Client: The target is a DUF4262 domain-containing protein from Cytophagales, with this sequence: MQNRTHQELADNIQQHRWLVFNIMGDGDALPPFSYTVGLFGTFGHPEVVLSGLDHDVAHALLNEIGDDAARGIRRQEDVVYDDVLGGSPCLFKTVLPEHYEAYFGRALVFYQGTDFPVLQCVWPDAKMRFPGQGGYAFTTANQELLYQP

The starting minibinder is: MKLEAANFGSDRAGLIDNMKAAAKRFSDRTDEEARAVKEEFLRALRSGDPTDLAEVRPLFRQFLNHVFYRVVYR

Structure prediction before any mutation:
């Protein structure tokens, strides 16, 4: 069973270089999220998760990050980037290992364990403030934080 | 929602198709400024070198930013 599911993921990642998985929120305290599987195996780039965005928007953004990784552009923790969200800044945070089993099931299957890095791409509010900055307009119901504040 | 695989192939043709699909998918989430950026990146796609997306990529990301802004902040 695990070998068949792993082989299906491996075949798809070989063909497409990475996959994006969209996970529904619970309609309450847990927002939806999307994450990549394959960036690490294919390019040595951490997998990337986006929380709290419409899946179509998150999918398009994750594909742009993946295309950059294919071109050799590696995103770094705690660096503010203005070329990911176009005109809005974002930053990347290292995802804590305690979240892997609850959030990244397809990555656990593909990598056969937890030995892969994940970055969260963190998006700002309308005044370009990030979670943890005073006055940040959103809550964890809008963007769940999978990293140490 | 169920498993959704990325449609990016290992070549540039898959990337171009995804940009075109995004333009269609998000067409109802745009204002006048976003439409202008969309038209500009689609023009650059049609006239550009299929092996080099350096001009198109920033325009496409500006378009995505307008969609992001509308979905998240409005």

Consultant: Every structure and effect on binding here is a computed prediction, not a measurement.

Client: The binder's Arg61 forms salt bridges with target Glu64 and Asp68, and hydrogen bonds to the backbone of Glu64 and Asp83. What does changing arginine 61 to tyrosine do to the strength of the complex?

Consultant: It is predicted to weaken it greatly, leaving no reliable binding pose. Tyrosine has no positive charge, which this acidic patch probably needs.

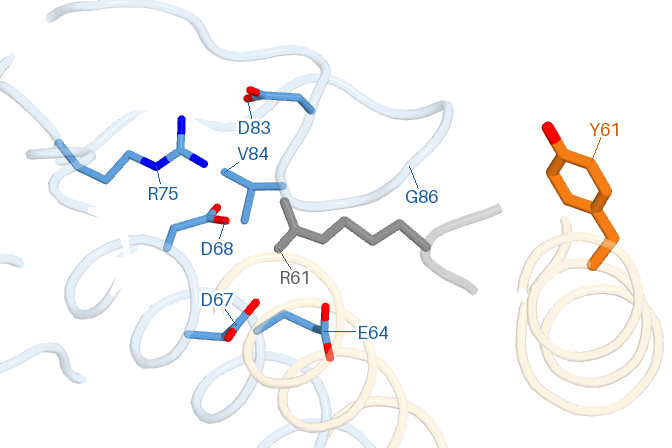
Arginine 61 to tyrosine, overlaid on the earlier pose near target Glu64, Asp68 and Asp83, with the old side chain gray, the new one orange and target residues blue. In every panel, a dashed line is a polar contact in that particular model; the text follows the consensus of the predictions, so the two can differ.

Client: In the binder's opening loop, Ala6 touches target Leu19, and Phe8 touches Trp18 and Asn63. Give a verdict on alanine 6 to threonine with phenylalanine 8 to tyrosine: tighter, looser or the same?

Consultant: About the same, as modelled. Thr6 hydrogen bonds to target His59 and Tyr8 keeps the old ring's partners, but the pair brings no clear gain and is not kept.

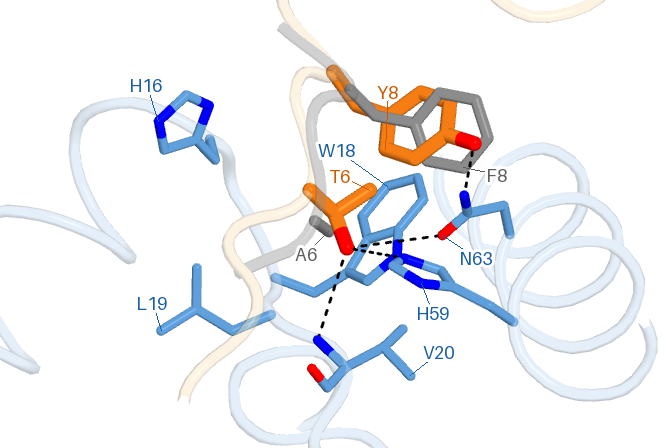
Alanine 6 to threonine and phenylalanine 8 to tyrosine, near target Trp18, Leu19, His59 and Asn63.

Client: Arg57, in the binder's third helix, makes a salt bridge with target Asp67 and lies against Arg71. Suppose we change arginine 57 to tyrosine?

Consultant: Predicted binding falls sharply, with no dependable pose. Losing the salt bridge seems to outweigh any relief from repulsion by target Arg71.

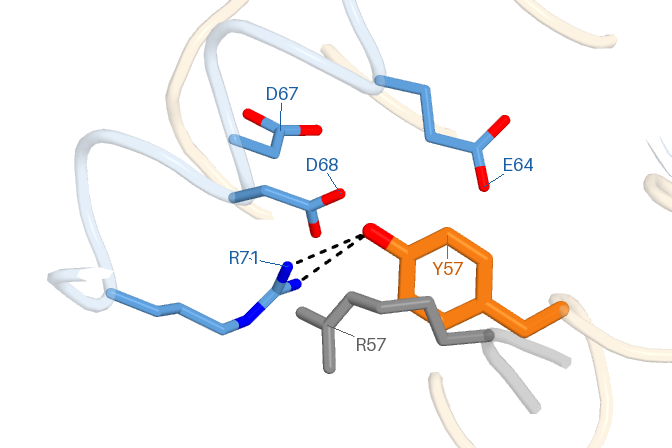
Arginine 57 to tyrosine, near target Asp67 and Arg71.

Client: The binder's Tyr73 hydrogen bonds to the backbone of target Pro124 and Asp125, and packs against both, plus Ala126, Met128 and Phe138. What does tyrosine 73 to phenylalanine do to the complex?

Consultant: It weakens it, in the prediction. The ring still meets target Asp125, Ala126 and Phe138, but the hydrogen bonds and the contacts with Pro124 and Met128 go. The hydroxyl probably holds the ring in place.

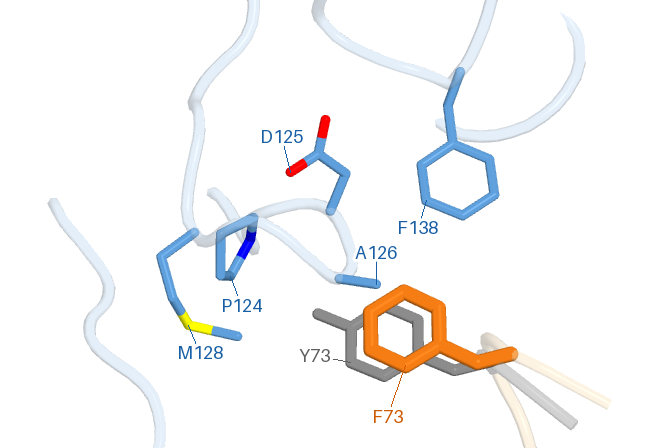
Tyrosine 73 to phenylalanine, near target Pro124, Asp125, Met128 and Phe138.

Client: Phe26, in the binder's first helix, rests on target Asp56, Val57 and Ala60. Is phenylalanine 26 to histidine tighter, looser or the same?

Consultant: Much looser, as computed, and no convincing pose emerges. A polar ring is likely a poor partner for the target's nonpolar Val57 and Ala60.

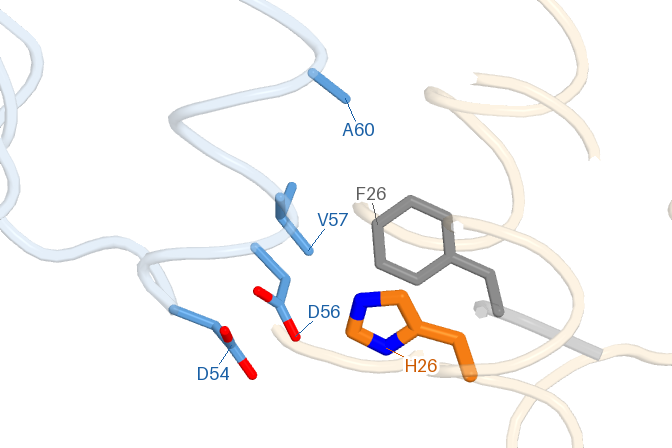
Phenylalanine 26 to histidine, overlaid on the earlier pose near target Asp56, Val57 and Ala60.

Client: The binder's Asn65 lies along target Leu85 to Gly87, hydrogen bonding to the Leu85 backbone and Ser88, while Tyr73 holds the Pro124 loop. What would happen with asparagine 65 to lysine plus tyrosine 73 to lysine?

Consultant: Binding would probably weaken drastically, as the modelled pose becomes unreliable. Long, charged side chains may suit neither a close fit against glycines nor a site for a ring, but their effects cannot be separated.

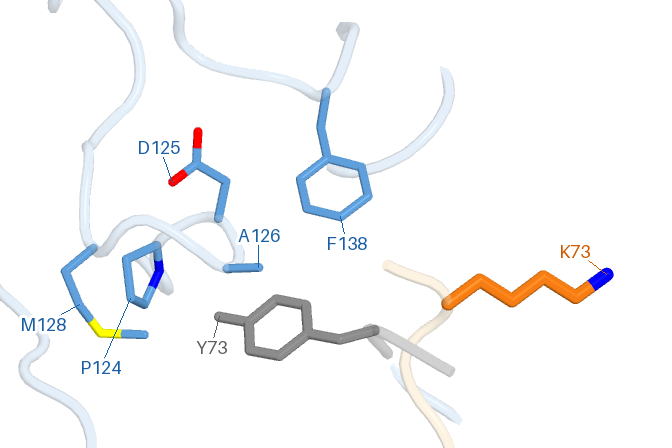
Tyrosine 73 to lysine, overlaid on the earlier pose near target Pro124, Asp125 and Phe138.

Client: What does alanine 6 to glycine, at the binder's contact with target Leu19, do to the strength of the complex?

Consultant: Nothing notable is predicted. Gly6 has no lasting contact with the target, so the methyl group apparently contributes little. Alanine stays.

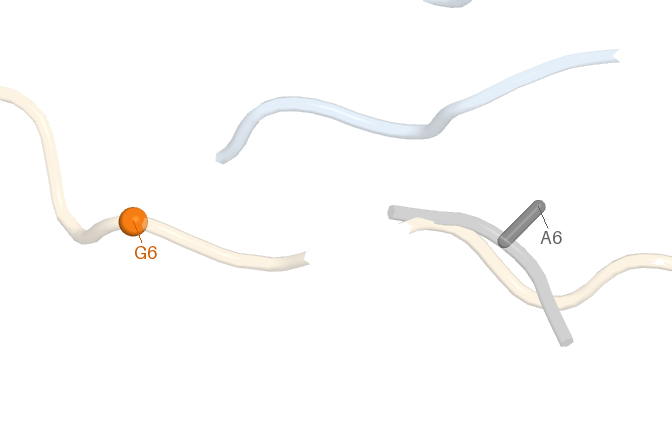
Alanine 6 to glycine, with the old binder overlaid on the new pose.

Client: What is the verdict on arginine 57 to methionine, where the binder pairs with target Asp67?

Consultant: Far looser in the prediction, with no trustworthy pose. Methionine is long and flexible but uncharged. Together with the tyrosine variant, it suggests that bulk cannot replace the salt bridge.

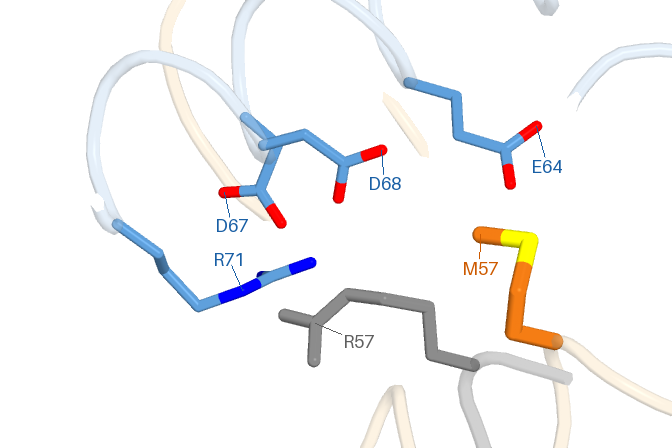
Arginine 57 to methionine, near target Glu64, Asp67, Asp68 and Arg71.

Client: The binder's Gly9 grazes target Arg17. Suppose glycine 9 to alanine comes with arginine 57 to lysine, at that same salt bridge?

Consultant: Binding is expected to weaken, and the pose is uncertain. Lysine keeps the charge but may lack arginine's reach and hydrogen-bonding geometry. Alanine could also strain the loop, so neither substitution can be singled out.

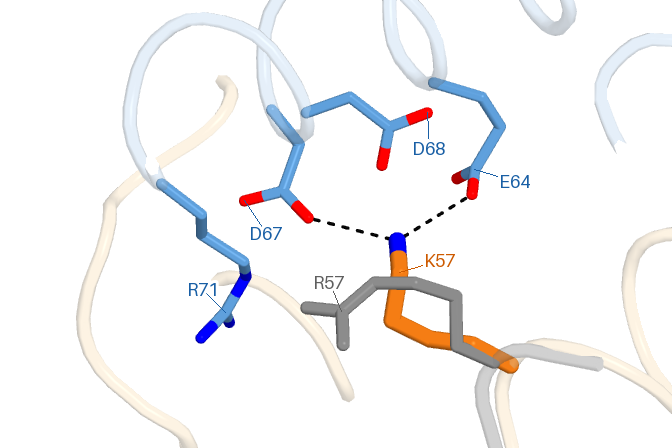
Arginine 57 to lysine, near target Asp67 and Arg71.

Client: The binder's Phe68 sits against target Leu53, Leu85 and Trp123. What does phenylalanine 68 to serine do to the complex?

Consultant: It is predicted to weaken it severely, without a settled pose. A small polar side chain probably leaves this hydrophobic site unfilled.

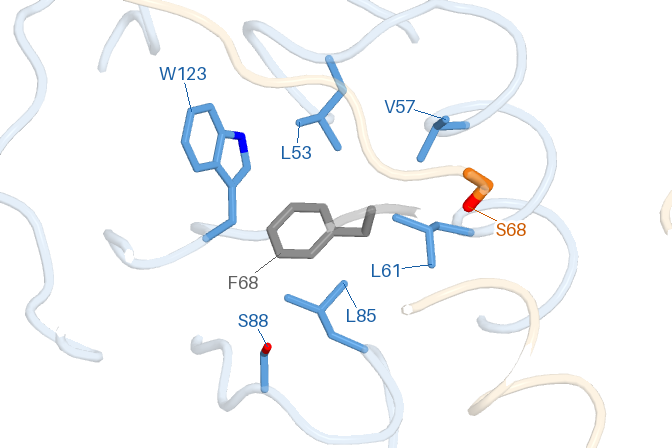
Phenylalanine 68 to serine, overlaid on the earlier pose near target Leu53, Leu85 and Trp123.

Client: Is arginine 61 to glutamate, facing target Glu64 and Asp68, tighter, looser or the same?

Consultant: Much looser, as modelled, with no credible pose. Salt bridges likely give way to repulsion, and the target's nearby Arg71 and Arg75 apparently do not compensate.

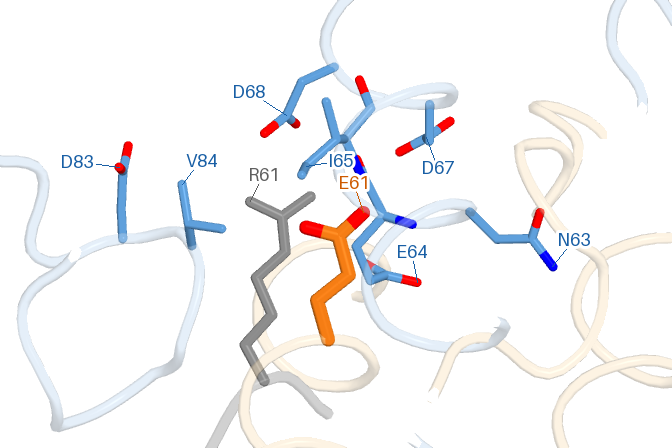
Arginine 61 to glutamate, overlaid on the earlier pose near target Glu64, Asp68 and Asp83.

Client: The binder's Lys2 brushes target Asn22, and its Ala54 has no consistent contact. What would happen with lysine 2 to arginine and alanine 54 to aspartate?

Consultant: Predicted binding improves, and this becomes the best design so far. Arg2 lies against target Ile23, Leu30 and Phe33 and hydrogen bonds to the Pro31 backbone, while binder Leu3 gains a backbone hydrogen bond with target Met24. Asp54 just reaches target Arg71. A better seated loop or a favorable charge pairing could be responsible, but neither substitution is tested alone.

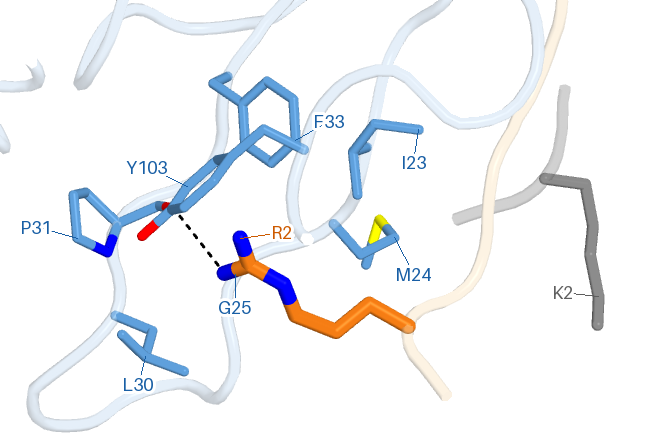
Lysine 2 to arginine, with the old binder overlaid on the new pose, near target Ile23, Leu30, Pro31 and Phe33.

Client: In that design, binder Phe8 touches target Asn12, His16 and Leu19, with a backbone hydrogen bond to His59. What does phenylalanine 8 to arginine do to the complex?

Consultant: Nothing notable, by prediction. Arg8 touches and hydrogen bonds to target His16 and keeps the bond to His59. The ring seems dispensable, though the substitution is not carried forward.

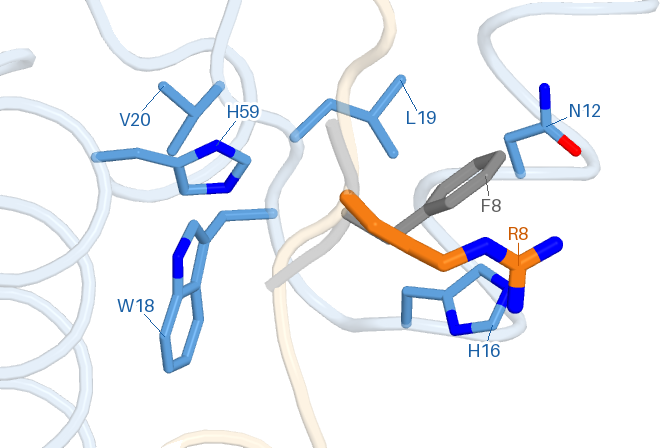
Phenylalanine 8 to arginine, near target Asn12, His16, Leu19 and His59.

Client: The binder's Leu64 packs against target Ala60 and Leu61. What is the verdict on leucine 64 to glutamate?

Consultant: Far looser, as computed, and the pose is no longer reliable. Burying a carboxylate on a nonpolar surface, close to the target's own Glu64, is probably costly.

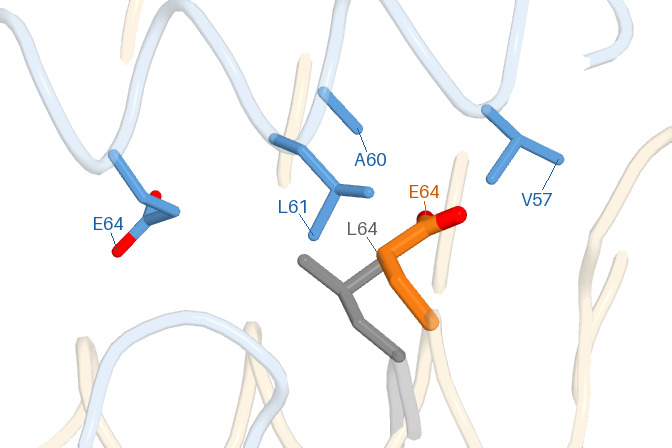
Leucine 64 to glutamate, overlaid on the earlier pose near target Ala60, Leu61 and Glu64.

Client: The binder's Phe26 now rests on target Asp56 and Val57. Suppose we change phenylalanine 26 to leucine?

Consultant: Binding would likely improve, making this the best design so far. Leu26 keeps both partners. Binder Arg29 gains packing against target Asp56, and Asn65 against Gly87, while the opening loop sheds some contacts, including Arg2's with target Ile23. Given the histidine result, the site seems to want a nonpolar side chain, and the smaller leucine may let the helix settle better.

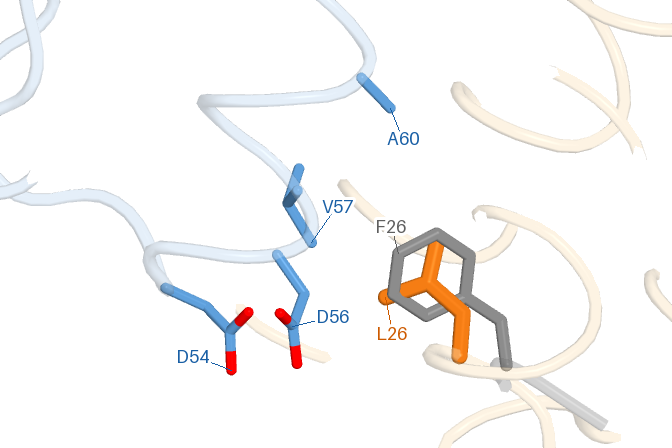
Phenylalanine 26 to leucine, near target Asp54, Asp56, Val57 and Ala60.

Client: Binder Phe8 is now back against target Trp18 and Asn63. What does phenylalanine 8 to valine do to the complex?

Consultant: The predicted strength hardly changes, although Val8 keeps no stable contact. This position seems to carry little of the interface, and phenylalanine stays.

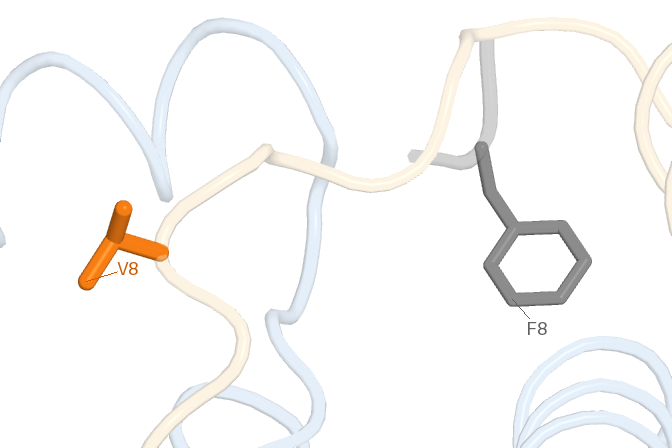
Phenylalanine 8 to valine, with the old binder overlaid on the new pose.

Client: Tyr69, in the binder's third helix, makes no regular contact with the target. Is tyrosine 69 to arginine tighter, looser or the same?

Consultant: Tighter, in the prediction, so it becomes the best design so far. Arg69 only skims target Ser88 and Met128, and binder Asn65 loses its hydrogen bond to the target's Leu85 backbone. The contacts do not explain the gain.

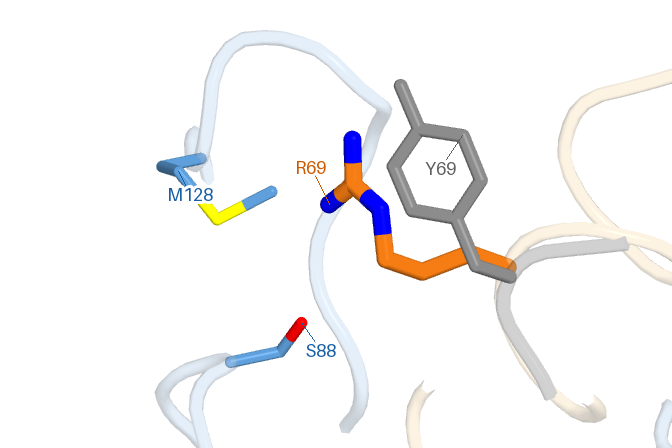
Tyrosine 69 to arginine, near target Ser88 and Met128.

Client: The binder's Met1 has no persistent contact in this design. What would happen with methionine 1 to phenylalanine?

Consultant: Binding would probably weaken, so methionine stays. Phe1 finds no steady partner either, and binder Asn65 regains its bond to target Leu85. Nothing in these contacts accounts for the loss.

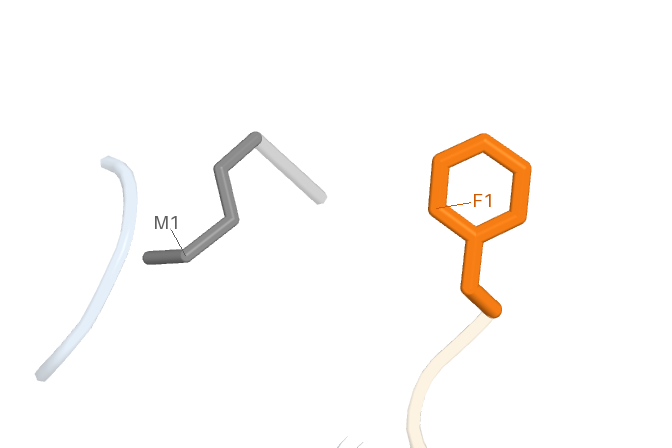
Methionine 1 to phenylalanine, with the old binder overlaid on the new pose.

Client: The binder's Asn7 also lacks a steady partner. What does asparagine 7 to glutamate do to the strength of the complex?

Consultant: Nothing notable is expected, and it is not kept. Glu7 touches target His59 and makes a backbone hydrogen bond with Val20, but added contacts in this apparently mobile loop need not add strength.

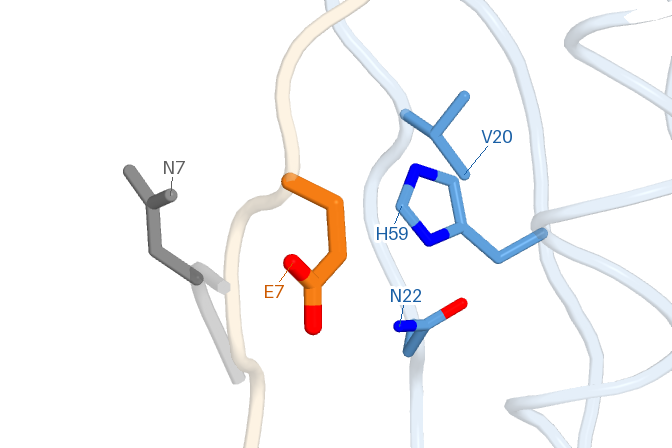
Asparagine 7 to glutamate, with the old binder overlaid on the new pose, near target Val20, Asn22 and His59.

Client: Which design is best overall?

Consultant: The one combining lysine 2 to arginine, phenylalanine 26 to leucine, alanine 54 to aspartate and tyrosine 69 to arginine. It has a confidently modelled interface and is predicted to bind far better than the start. Its sequence is: MRLEAANFGSDRAGLIDNMKAAAKRLSDRTDEEARAVKEEFLRALRSGDPTDLDEVRPLFRQFLNHVFRRVVYR

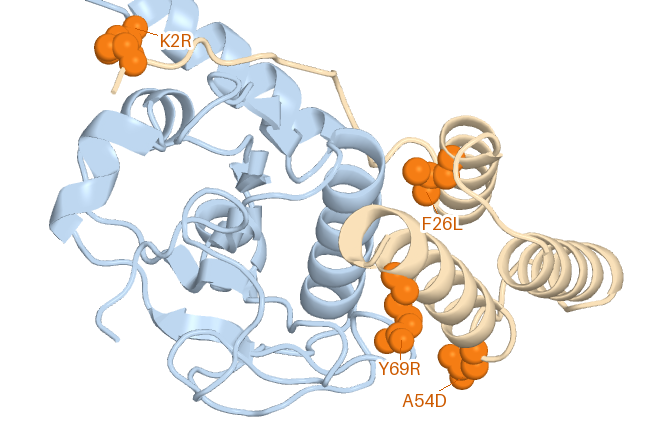
The final complex, with the target pale blue, the binder pale orange and side chains that differ from the start as orange spheres.

Client: What does this target want from a binder?

Consultant: The predictions favor an interface carried mainly by the binder's third helix. They favor arginines at 57 and 61, facing target Asp67, Glu64 and Asp68, and hydrophobic side chains beside them: Leu64 on target Ala60 and Leu61, and Phe68 on Leu53, Leu85 and Trp123. Tyr73 does best with its hydroxyl available to the backbone of target Pro124 and Asp125. Asn65 fits along the target's Leu85 to Ser88, though it is never varied alone.

In the binder's first helix, leucine is preferred at 26, against target Val57. Nearby Arg25 and Arg29 pair with target Asp56, and Arg29 also with Asp54, but neither is tested. Arg69 and the pairing of Arg2 with Asp54 are favored for less clear reasons, while binder positions 6 to 8 tolerate the substitutions tried.

The predictions argue against removing the positive charge at 57 or 61, placing polar or charged side chains at 26, 64 or 68, dropping the hydroxyl at 73, or putting phenylalanine at position 1.